The starting design is a 66-residue, three-helix minibinder, and its target is a response regulator transcription factor from Hoeflea sp.

Target sequence: MQIAIVDDHPLFLDGLTALLSRIDESFEIVAFSSGTELLSSMSADTDNPVPELVISDLSMKPINGLALLSSLRAKGFDRPFILVSGVDETLSATELEASGAFAFVSKSADLPTFRDVIISALEPEPTSSKDRIRLPPGATRCSPPDYQVTTLTPRQIEIMQIIVDGGTNRDVAGKLNISENTVKSHLRQIFQVLGVNKRTSCISKARSLGLI

Starting binder sequence: SLDPYKDFTEEEIWRVLRIFVYVKYGRSEEGIKEFEKLIKERDLDPEIKKRLEKNLEELKELAKQQ

Co-folded model of the target and the binder:
């Protein structure tokens, strides 16, 4: 599984490469110092595989992360794209959704937050966007964390179904063949999307929205 | 290429990434102190330690450009 990372700071690229290799040794990390380097690597003249995920800094030269995403989409790149920001940079939920990025994550986010976004981005996607569950207008999210996600994934729907049936985090981990830490990561994202902070509130909210 | 963070845990690498954020956004003294502490806290192979001390010097030079 290939992950492309793009940042114009070499020390950050080195650290992020090392981190991703620790998350999963099977990741093949390819680092680019600019968006134009990544775009050049994806030309028809190369043997380079298409990355399964792109993680890009937002504020870069000569093209920024939003311009890179737009250029990749125009070339037919359809895999997840994560924007990573500096301390003072923000995007509204509307801007993030309009960009087509999977997520927007602060560089000052804690490690569990960053890992959760990566794991979620690499989960199998449905064949069309209509299979994703979008929250109705007026659904409340928790106070903004260091990241935002816009939808629930099919895996997260499976997790909620097991929990509704009385499943523990251990039961979910066993049924889905994932670690309990991965289950906790999914639950944090589910809670954020639904605007809840407790397991019981999560179940109640999901039922009120018709998700389960 | 050589991974100078080979013996670091995920949490320790994440601290390094935060250090780069501190230096980039003008908190250079805090970032440099934290990186020095990370090197001192570990029993590193001499080759890795030398590489990380070189990275520290590069980080100090980056901080002077702020």
């Amino acid at each position: 599984m290939q992950i492309a990372i793009v940042d114009d700071h070499p020390l950050f690229l080195d650290g992020l490469t090392a981190l991703l290799s620790r998350i999963d040794e099977s990741f093949e990390i390819v680092a680019f110092s600019s968006g134009t380097e990544l775009l050049s690597s994806m030309s028809a003249d190369t043997d380079n595989p298409v990355p399964e995920l792109v993680i890009s800094d937002l504020s870069m030269k000569p093209i920024n992360g939003l311009a890179l995403l737009s250029s990749l989409r125009a070339k037919g790149f359809d895999r997840p794209f994560i924007l990573v920001s500096g301390v003072d940079e923000t995007l509204s939920a509307t801007e993030l959704e309009a960009s087509g990025a999977f997520a927007f994550v602060s560089k000052s986010a804690d490690l569990p937050t960053f890992r959760d976004v990566i794991i979620s981005a690499l989960e199998p996607e449905p064949t069309s966007s209509k299979d994703r569950i979008r929250l109705p207008p007026g659904a409340t999210r928790c106070s903004p964390p260091d990241y935002q996600v816009t939808t629930l994934t099919p895996r997260q729907i499976e997790i909620m179904q097991i929990i509704v049936d009385g499943g523990t985090n251990r039961d979910v981990a066993g049924k889905l063949n994932i670690s309990e830490n991965t289950v906790k990561s999914h639950l944090r994202q589910i809670f954020q999307v639904l605007g809840v902070n407790k397991r019981t509130s999560c179940i109640s909210k999901a039922r009120s929205l018709g998700l389960i | 290429s050589l991974d100078p963070y080979k013996d670091f845990t995920e949490e320790e690498i994440w601290r390094v990434l935060r250090i780069f954020v501190y230096v980039k956004y003008g908190r250079s003294e805090e970032g440099i102190k934290e990186f020095e502490k990370l090197i001192k806290e570990r029993d590193l192979d001499p080759e890795i330690k030398k590489r990380l001390e070189k990275n520290l010097e590069e980080l100090k030079e980056l901080a002077k450009q702020q």

All structures and binding effects described here are computed predictions, not experimental findings.

The binder lays its first helix across the target's L11, F12, G15, L16, A18 and L19, a largely nonpolar surface contacted by binder I13, W14, L17 and F20. Binder D3 and E10 form salt bridges with target R22 and R115, respectively, while N55 and L59 on the third helix rest against target L11. Each mutant is compared with the parent, the best design up to that point.

The first mutant combines Y to R at position 5 with E to N at position 10, and the predicted effect on binding is strongly unfavorable. In the parent, loop residue Y5 lies over target D14, G15 and A18, and E10 contacts target L19 and R22 while pairing with R115. The mutant cannot be placed reliably on the target. Losing either the aromatic ring or the negative charge could be responsible.

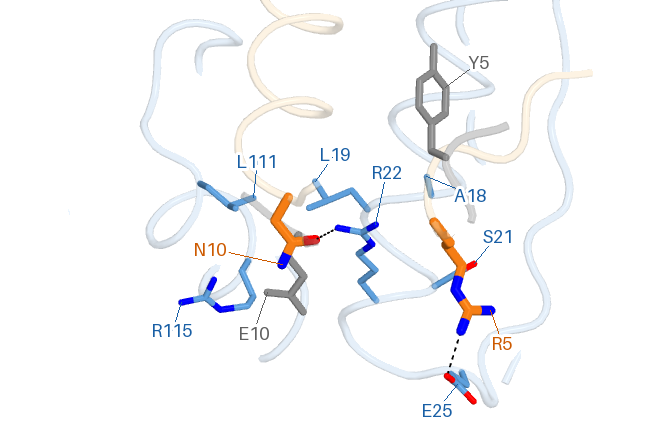
Y to R at position 5 and E to N at position 10 near target A18, L19, R22 and R115, with old side chains gray, new ones orange and target residues blue. These views use one predicted model apiece and draw its polar contacts as dashes; the text counts only contacts that most of the models share.

The next mutant has E to N at position 10, F to W at position 20 and Y to R at position 25. Of the two, parent and mutant, the better predicted binder is the parent, by far. Besides giving up the salt bridge, the mutant enlarges the ring that meets target L11 and F12 and removes the one against G86 and V87. Its placement is too uncertain to separate these effects.

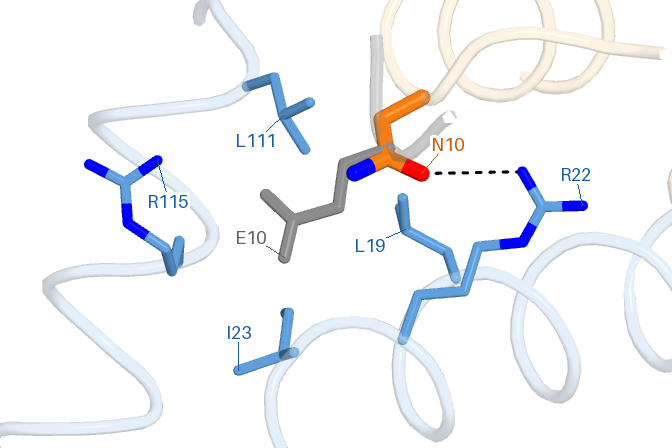
E to N at position 10, near target L19, R22 and R115.

A mutant with E to R at position 10, K to N at position 24 and L to H at position 59 is expected to bind less avidly than the parent. No dependable complex emerges. Shortening K24 should relieve repulsion from target K107, but R10 would face the target's arginines, and H59 makes a nonpolar contact with target L11 more polar.

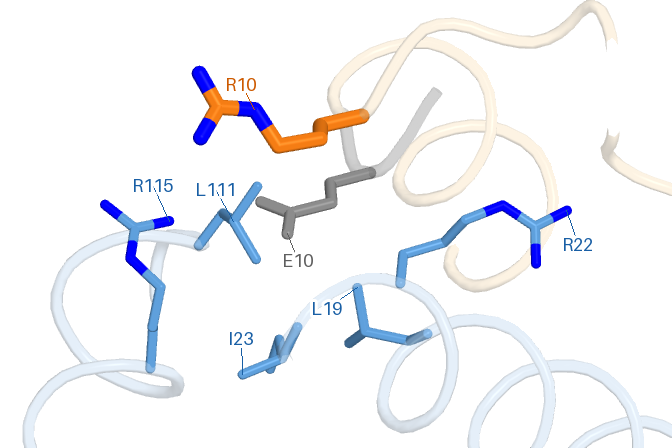
E to R at position 10, overlaid on the parent's pose near target R22 and R115.

Once E to W at position 10, E to R at position 11 and E to L at position 58 are in the sequence, predicted affinity is lower. The parent's E11 and E58 only graze target L111 and L11, respectively, and the mutant's position is again unresolved. Every mutant so far removes E10, suggesting that the starting pose depends on this acid, though it never changes alone.

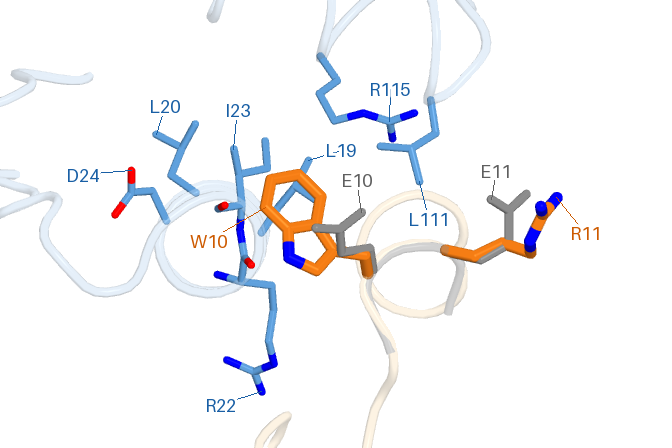
E to W at position 10 and E to R at position 11, overlaid on the parent's pose near target L19, R22, L111 and R115.

The pair D to N at position 3 and W to Q at position 14 is predicted to be strongly affinity-enhancing. N3 trades the salt bridge with target R22 for contact with D14 and a hydrogen bond to its backbone, an easier approach for a neutral amide than for an acid. The bulky W14 touched target L19, A109, D110, L111 and F114 and bonded to the A109 backbone. Q14 keeps L19 and D110 and bonds to the L111 backbone instead.

The binder shifts, bringing its P4 against target D14 and its V16 and F35 against target L11, although Y5 and E10 lose some contacts. This reseating may explain the gain, which belongs to the pair together. The mutant becomes the parent.

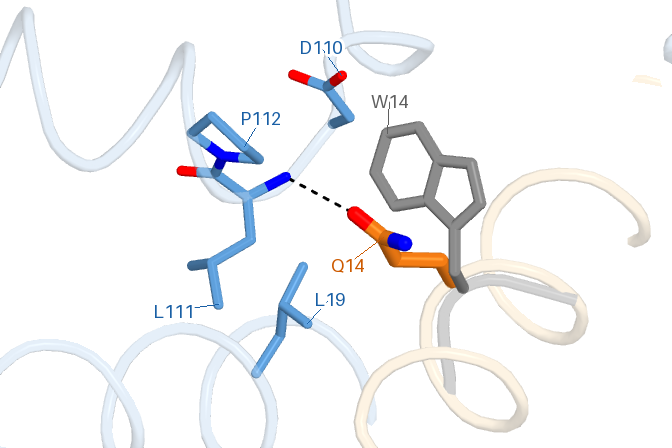
W to Q at position 14 near target L19, D110 and L111, with the old binder overlaid on the new pose.

For K to D at position 6, R to Y at position 27 and N to Y at position 55, the computed effect on binding is very unfavorable. Y55 extends from target L11 to P10 and hydrogen-bonds to D14. However, D6 loses the backbone bond that K6 made with target R22, and Y27 brushes distant target residues L152, P154 and Q161. The binder moves, losing the snug fit of N3 and P4 against target D14, which may outweigh anything Y55 adds. The parent is kept.

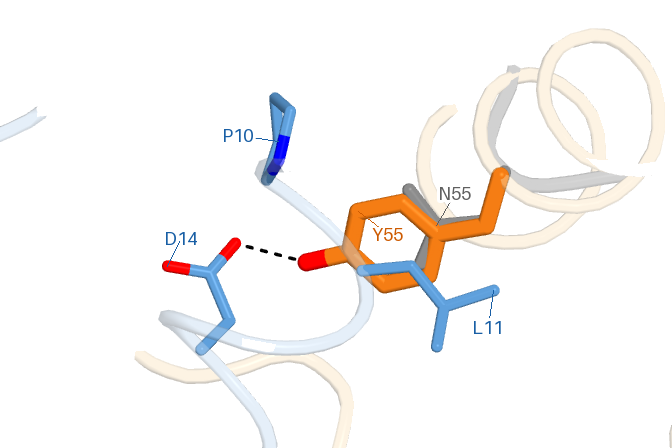
N to Y at position 55 near target P10, L11 and D14, with the old binder overlaid on the new pose.

Between the parent and a mutant with K to M at position 24, K to R at position 49 and N to H at position 55, the better predicted binder is the mutant. H55 reaches target P10, L11 and D14 and hydrogen-bonds to D14, much as tyrosine did, but with a smaller ring and no shift in pose. M24 loosens the contact with target H9, R49 stays off the interface, and Q14 loses its bond to target L111. H55 is the most plausible source of the gain, though it is not isolated. All three mutations are carried forward.

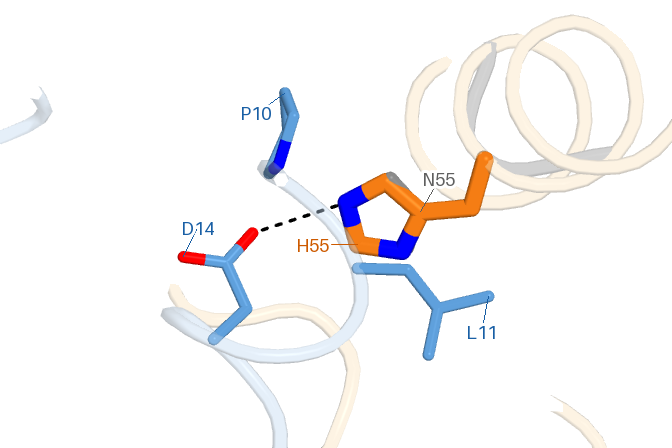
N to H at position 55 near target P10, L11 and D14, with the old binder overlaid on the new pose.

With F to Y at position 8 and E to K at position 58, the mutant is predicted to bind far less avidly than the parent. Y8 preserves the backbone bond to target R22. E58, once marginal, now lies against target H9, P10 and L11 and hydrogen-bonds to the L11 backbone, and K58 loses all of this. A carboxylate can accept a bond from a backbone NH, which lysine's amine cannot.

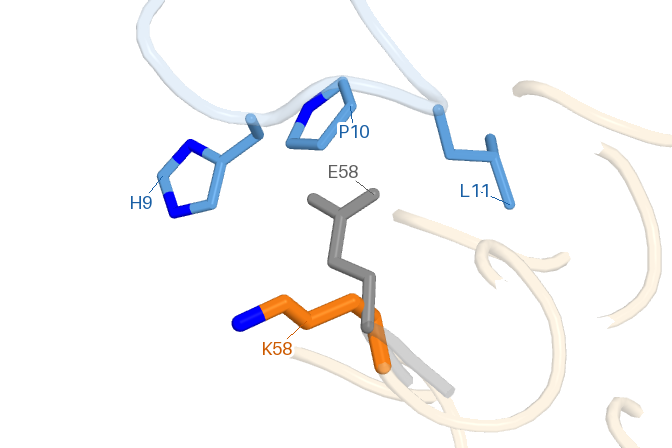
E to K at position 58, near target H9, P10 and L11.

After F to Y at position 8, R to K at position 18 and R to M at position 27, expected affinity is much lower. K18 just reaches target S108 and M27 meets target V196, where neither arginine had a lasting contact. The pose shifts and E58 slips off target H9. Y8 keeps its backbone bond, but its presence in both this mutant and the previous one leaves it under suspicion too.

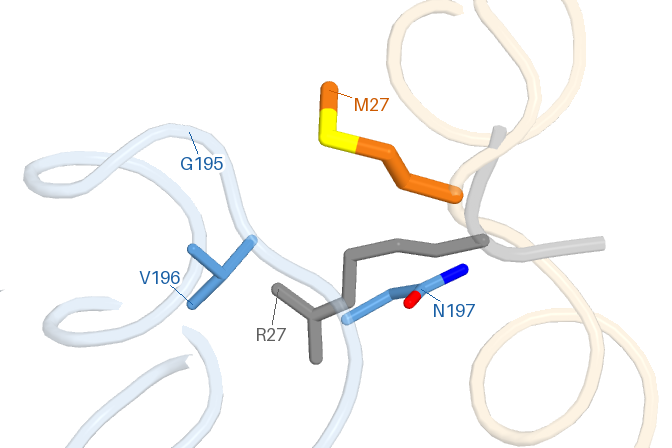
R to M at position 27 near target G195, V196 and N197, with the old binder overlaid on the new pose.

Together, F to M at position 20 and E to A at position 58 are classed as strongly affinity-reducing in the prediction. M20 touches the same target H9, L11 and F12 as the ring it replaces, although a flexible chain may fit less tightly. A58 retains only target P10 and has no side chain group to bond with the L11 backbone, which is the more visible loss.

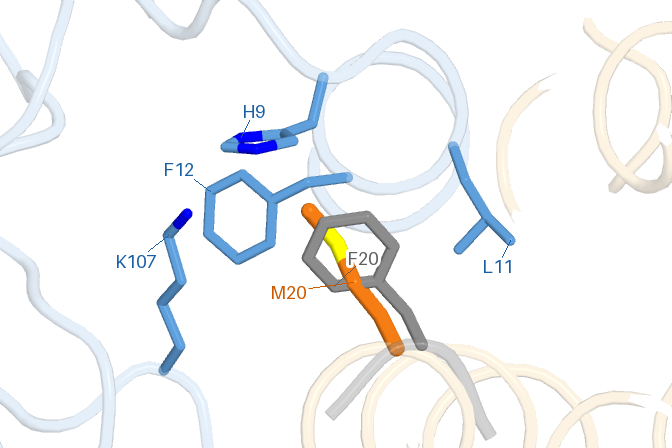
F to M at position 20, near target H9, L11 and F12.

The modelled verdict on R to F at position 27 with E to L at position 58 is strongly unfavorable for binding. L58, like alanine, keeps only target P10, so nonpolar bulk appears to be no substitute for the carboxylate. F27 reaches target G195, the pose shifts, and H55 leaves target P10. Tyrosine, methionine and phenylalanine at position 27 have each accompanied a displaced binder, perhaps by favoring contact outside the main site.

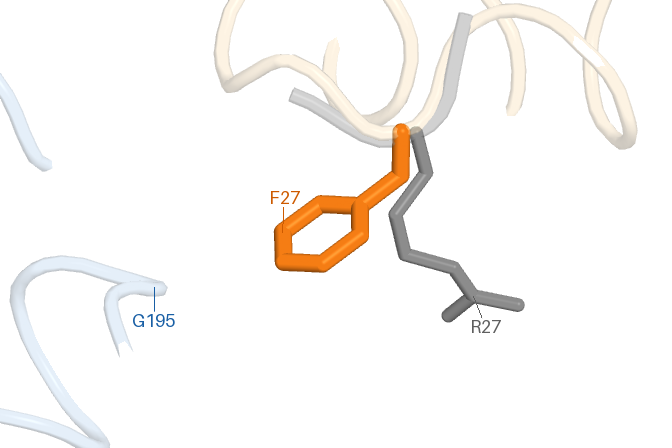
R to F at position 27 near target G195, with the old binder overlaid on the new pose.

Set the parent beside a mutant with K to M at position 6, Y to R at position 22 and L to Q at position 59, and the better predicted binder is the parent. M6 keeps the backbone bond to target R22 and adds contact with A18, while the binder's own position 22 stays clear of the target. Q59 still touches target L11, but neighboring E58 loses its hold on target H9 and L11. The polar replacement may unsettle this part of the third helix.

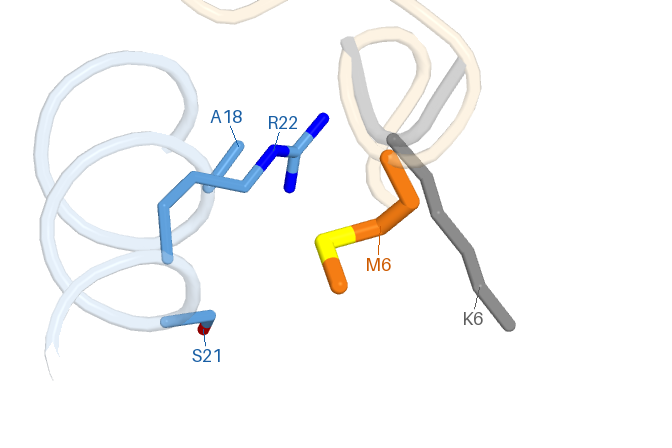
K to M at position 6, near target A18, S21 and R22.

A mutant carrying K to L at position 6, R to D at position 27 and F to Y at position 35 is predicted to bind more avidly than the parent. Like methionine, L6 adds a nonpolar contact with target A18 and keeps the backbone bond to R22, but here E58 is undisturbed. D27 stays off the target, Y35 maintains the contact with target L11, and Q14 regains its bond to the target L111 backbone. The credit cannot be divided among the mutations, and all three enter the new parent.

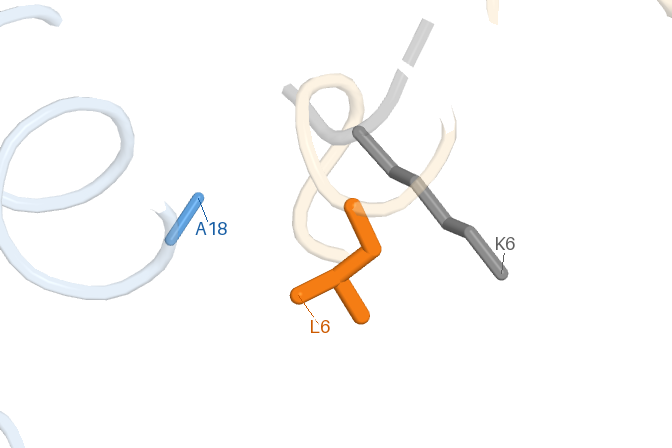
K to L at position 6, beside target A18.

With L to I at position 2, T to S at position 9 and D to E at position 45 in place, predicted affinity is essentially unchanged. These are conservative changes in peripheral loops. I2 gives up a faint contact with target D14, S9 skims target R22 as threonine did, and position 45 remains away from the interface. The parent stays.

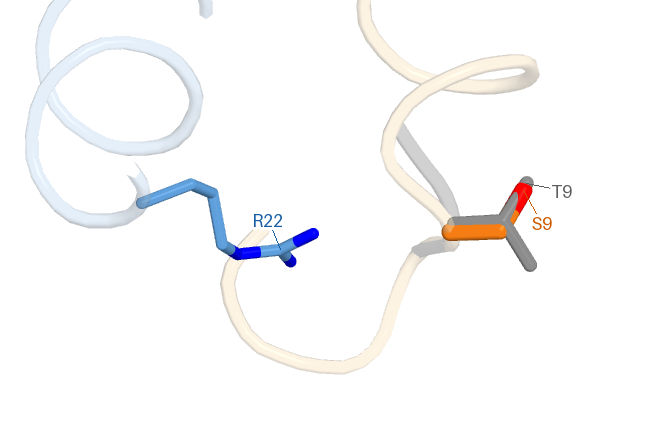
T to S at position 9, beside target R22.

D to E at position 45 with K to E at position 54 is predicted to be affinity-neutral. Neither position engages the target before or after, which probably explains why even a charge reversal is tolerated. Binder V21 picks up target S108 without evident benefit, and the parent is retained.

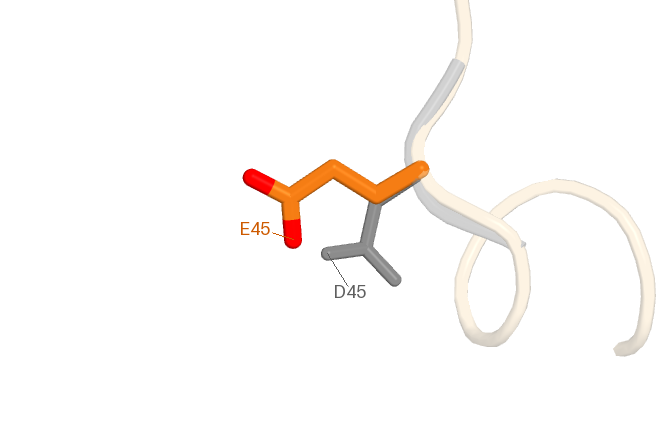
D to E at position 45, with the old binder overlaid on the new pose and no target residue close enough to draw.

For I to L at position 13, Y to V at position 35 and H to F at position 55, the predicted effect on binding is sharply unfavorable. The mutant has no trustworthy placement, so explanations rest on the parent. Leucine changes the branching of a side chain fitted against target G15, A18 and L19, valine may be too short to reach target L11, and phenylalanine cannot make histidine's hydrogen bond to target D14.

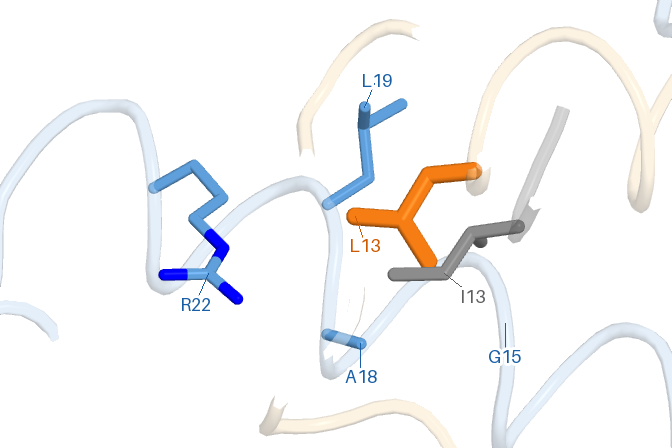
I to L at position 13, near target G15, A18, L19 and R22.

Given the parent and a mutant with Y to F at position 5 and Q to F at position 14, the better predicted binder is the parent. F5 keeps target D14 and G15 and adds L11. F14 touches target D110 and L111 but loses L19 and the backbone bond. Although binder E10 regains its salt bridge with target R115, L17 leaves target L16 and Y35 leaves target L11. A large ring at position 14 may hinder the seating of the first helix, as tryptophan may have done.

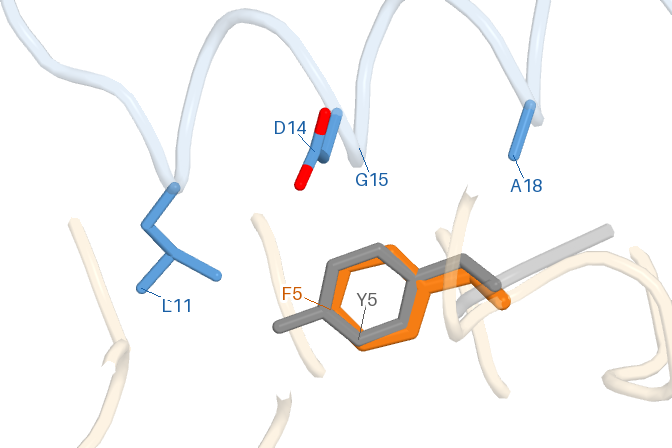
Y to F at position 5, near target L11, D14, G15 and A18.

The best design overall is therefore the parent with N3, L6, Q14, M24, D27, Y35, R49 and H55. It has a confidently modelled interface and is predicted to bind far better than the starting design.

Final binder sequence: SLNPYLDFTEEEIQRVLRIFVYVMYGDSEEGIKEYEKLIKERDLDPEIRKRLEKHLEELKELAKQQ

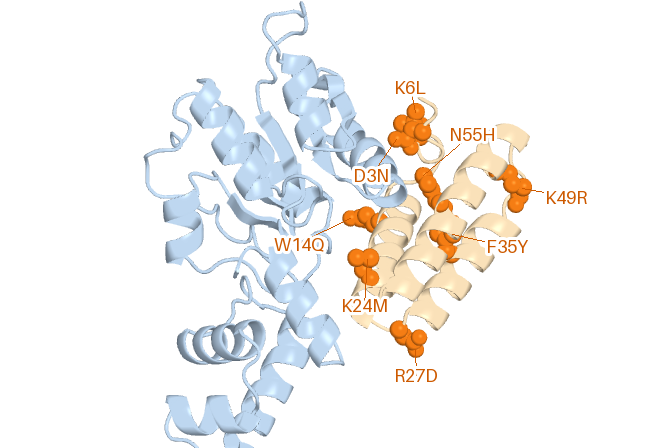
The final complex, with the target pale blue, the binder pale orange and side chains that differ from the start as orange spheres.

For this target, the predictions favor a nonpolar center bordered by well-placed polar groups. Binder I13, V16, L17 and F20 cover the surface from target L11 to L19, with Y35 and L59 also closing around L11 and Y25 reaching G86 and V87. Target D14 suits a neutral amide at position 3, a ring that can hydrogen-bond at position 55, and a salt bridge from binder R51. Position 58 favors glutamate for its bond to the target L11 backbone, and position 14 favors glutamine over a large aromatic. The opening loop does best with leucine at position 6 against target A18, and with backbone bonds from positions 6 and 8 to target R22.

Since the mutations come in groups, these preferences are inferences, as are the cautions. The predictions argue against replacing E58, placing bulky uncharged residues at position 27, making position 59 polar or putting tyrosine at position 8. E10 is also safer kept, although its role appears greatest in the starting pose. Added contacts offer little predicted benefit when the binder loses its fit around target L11 and D14.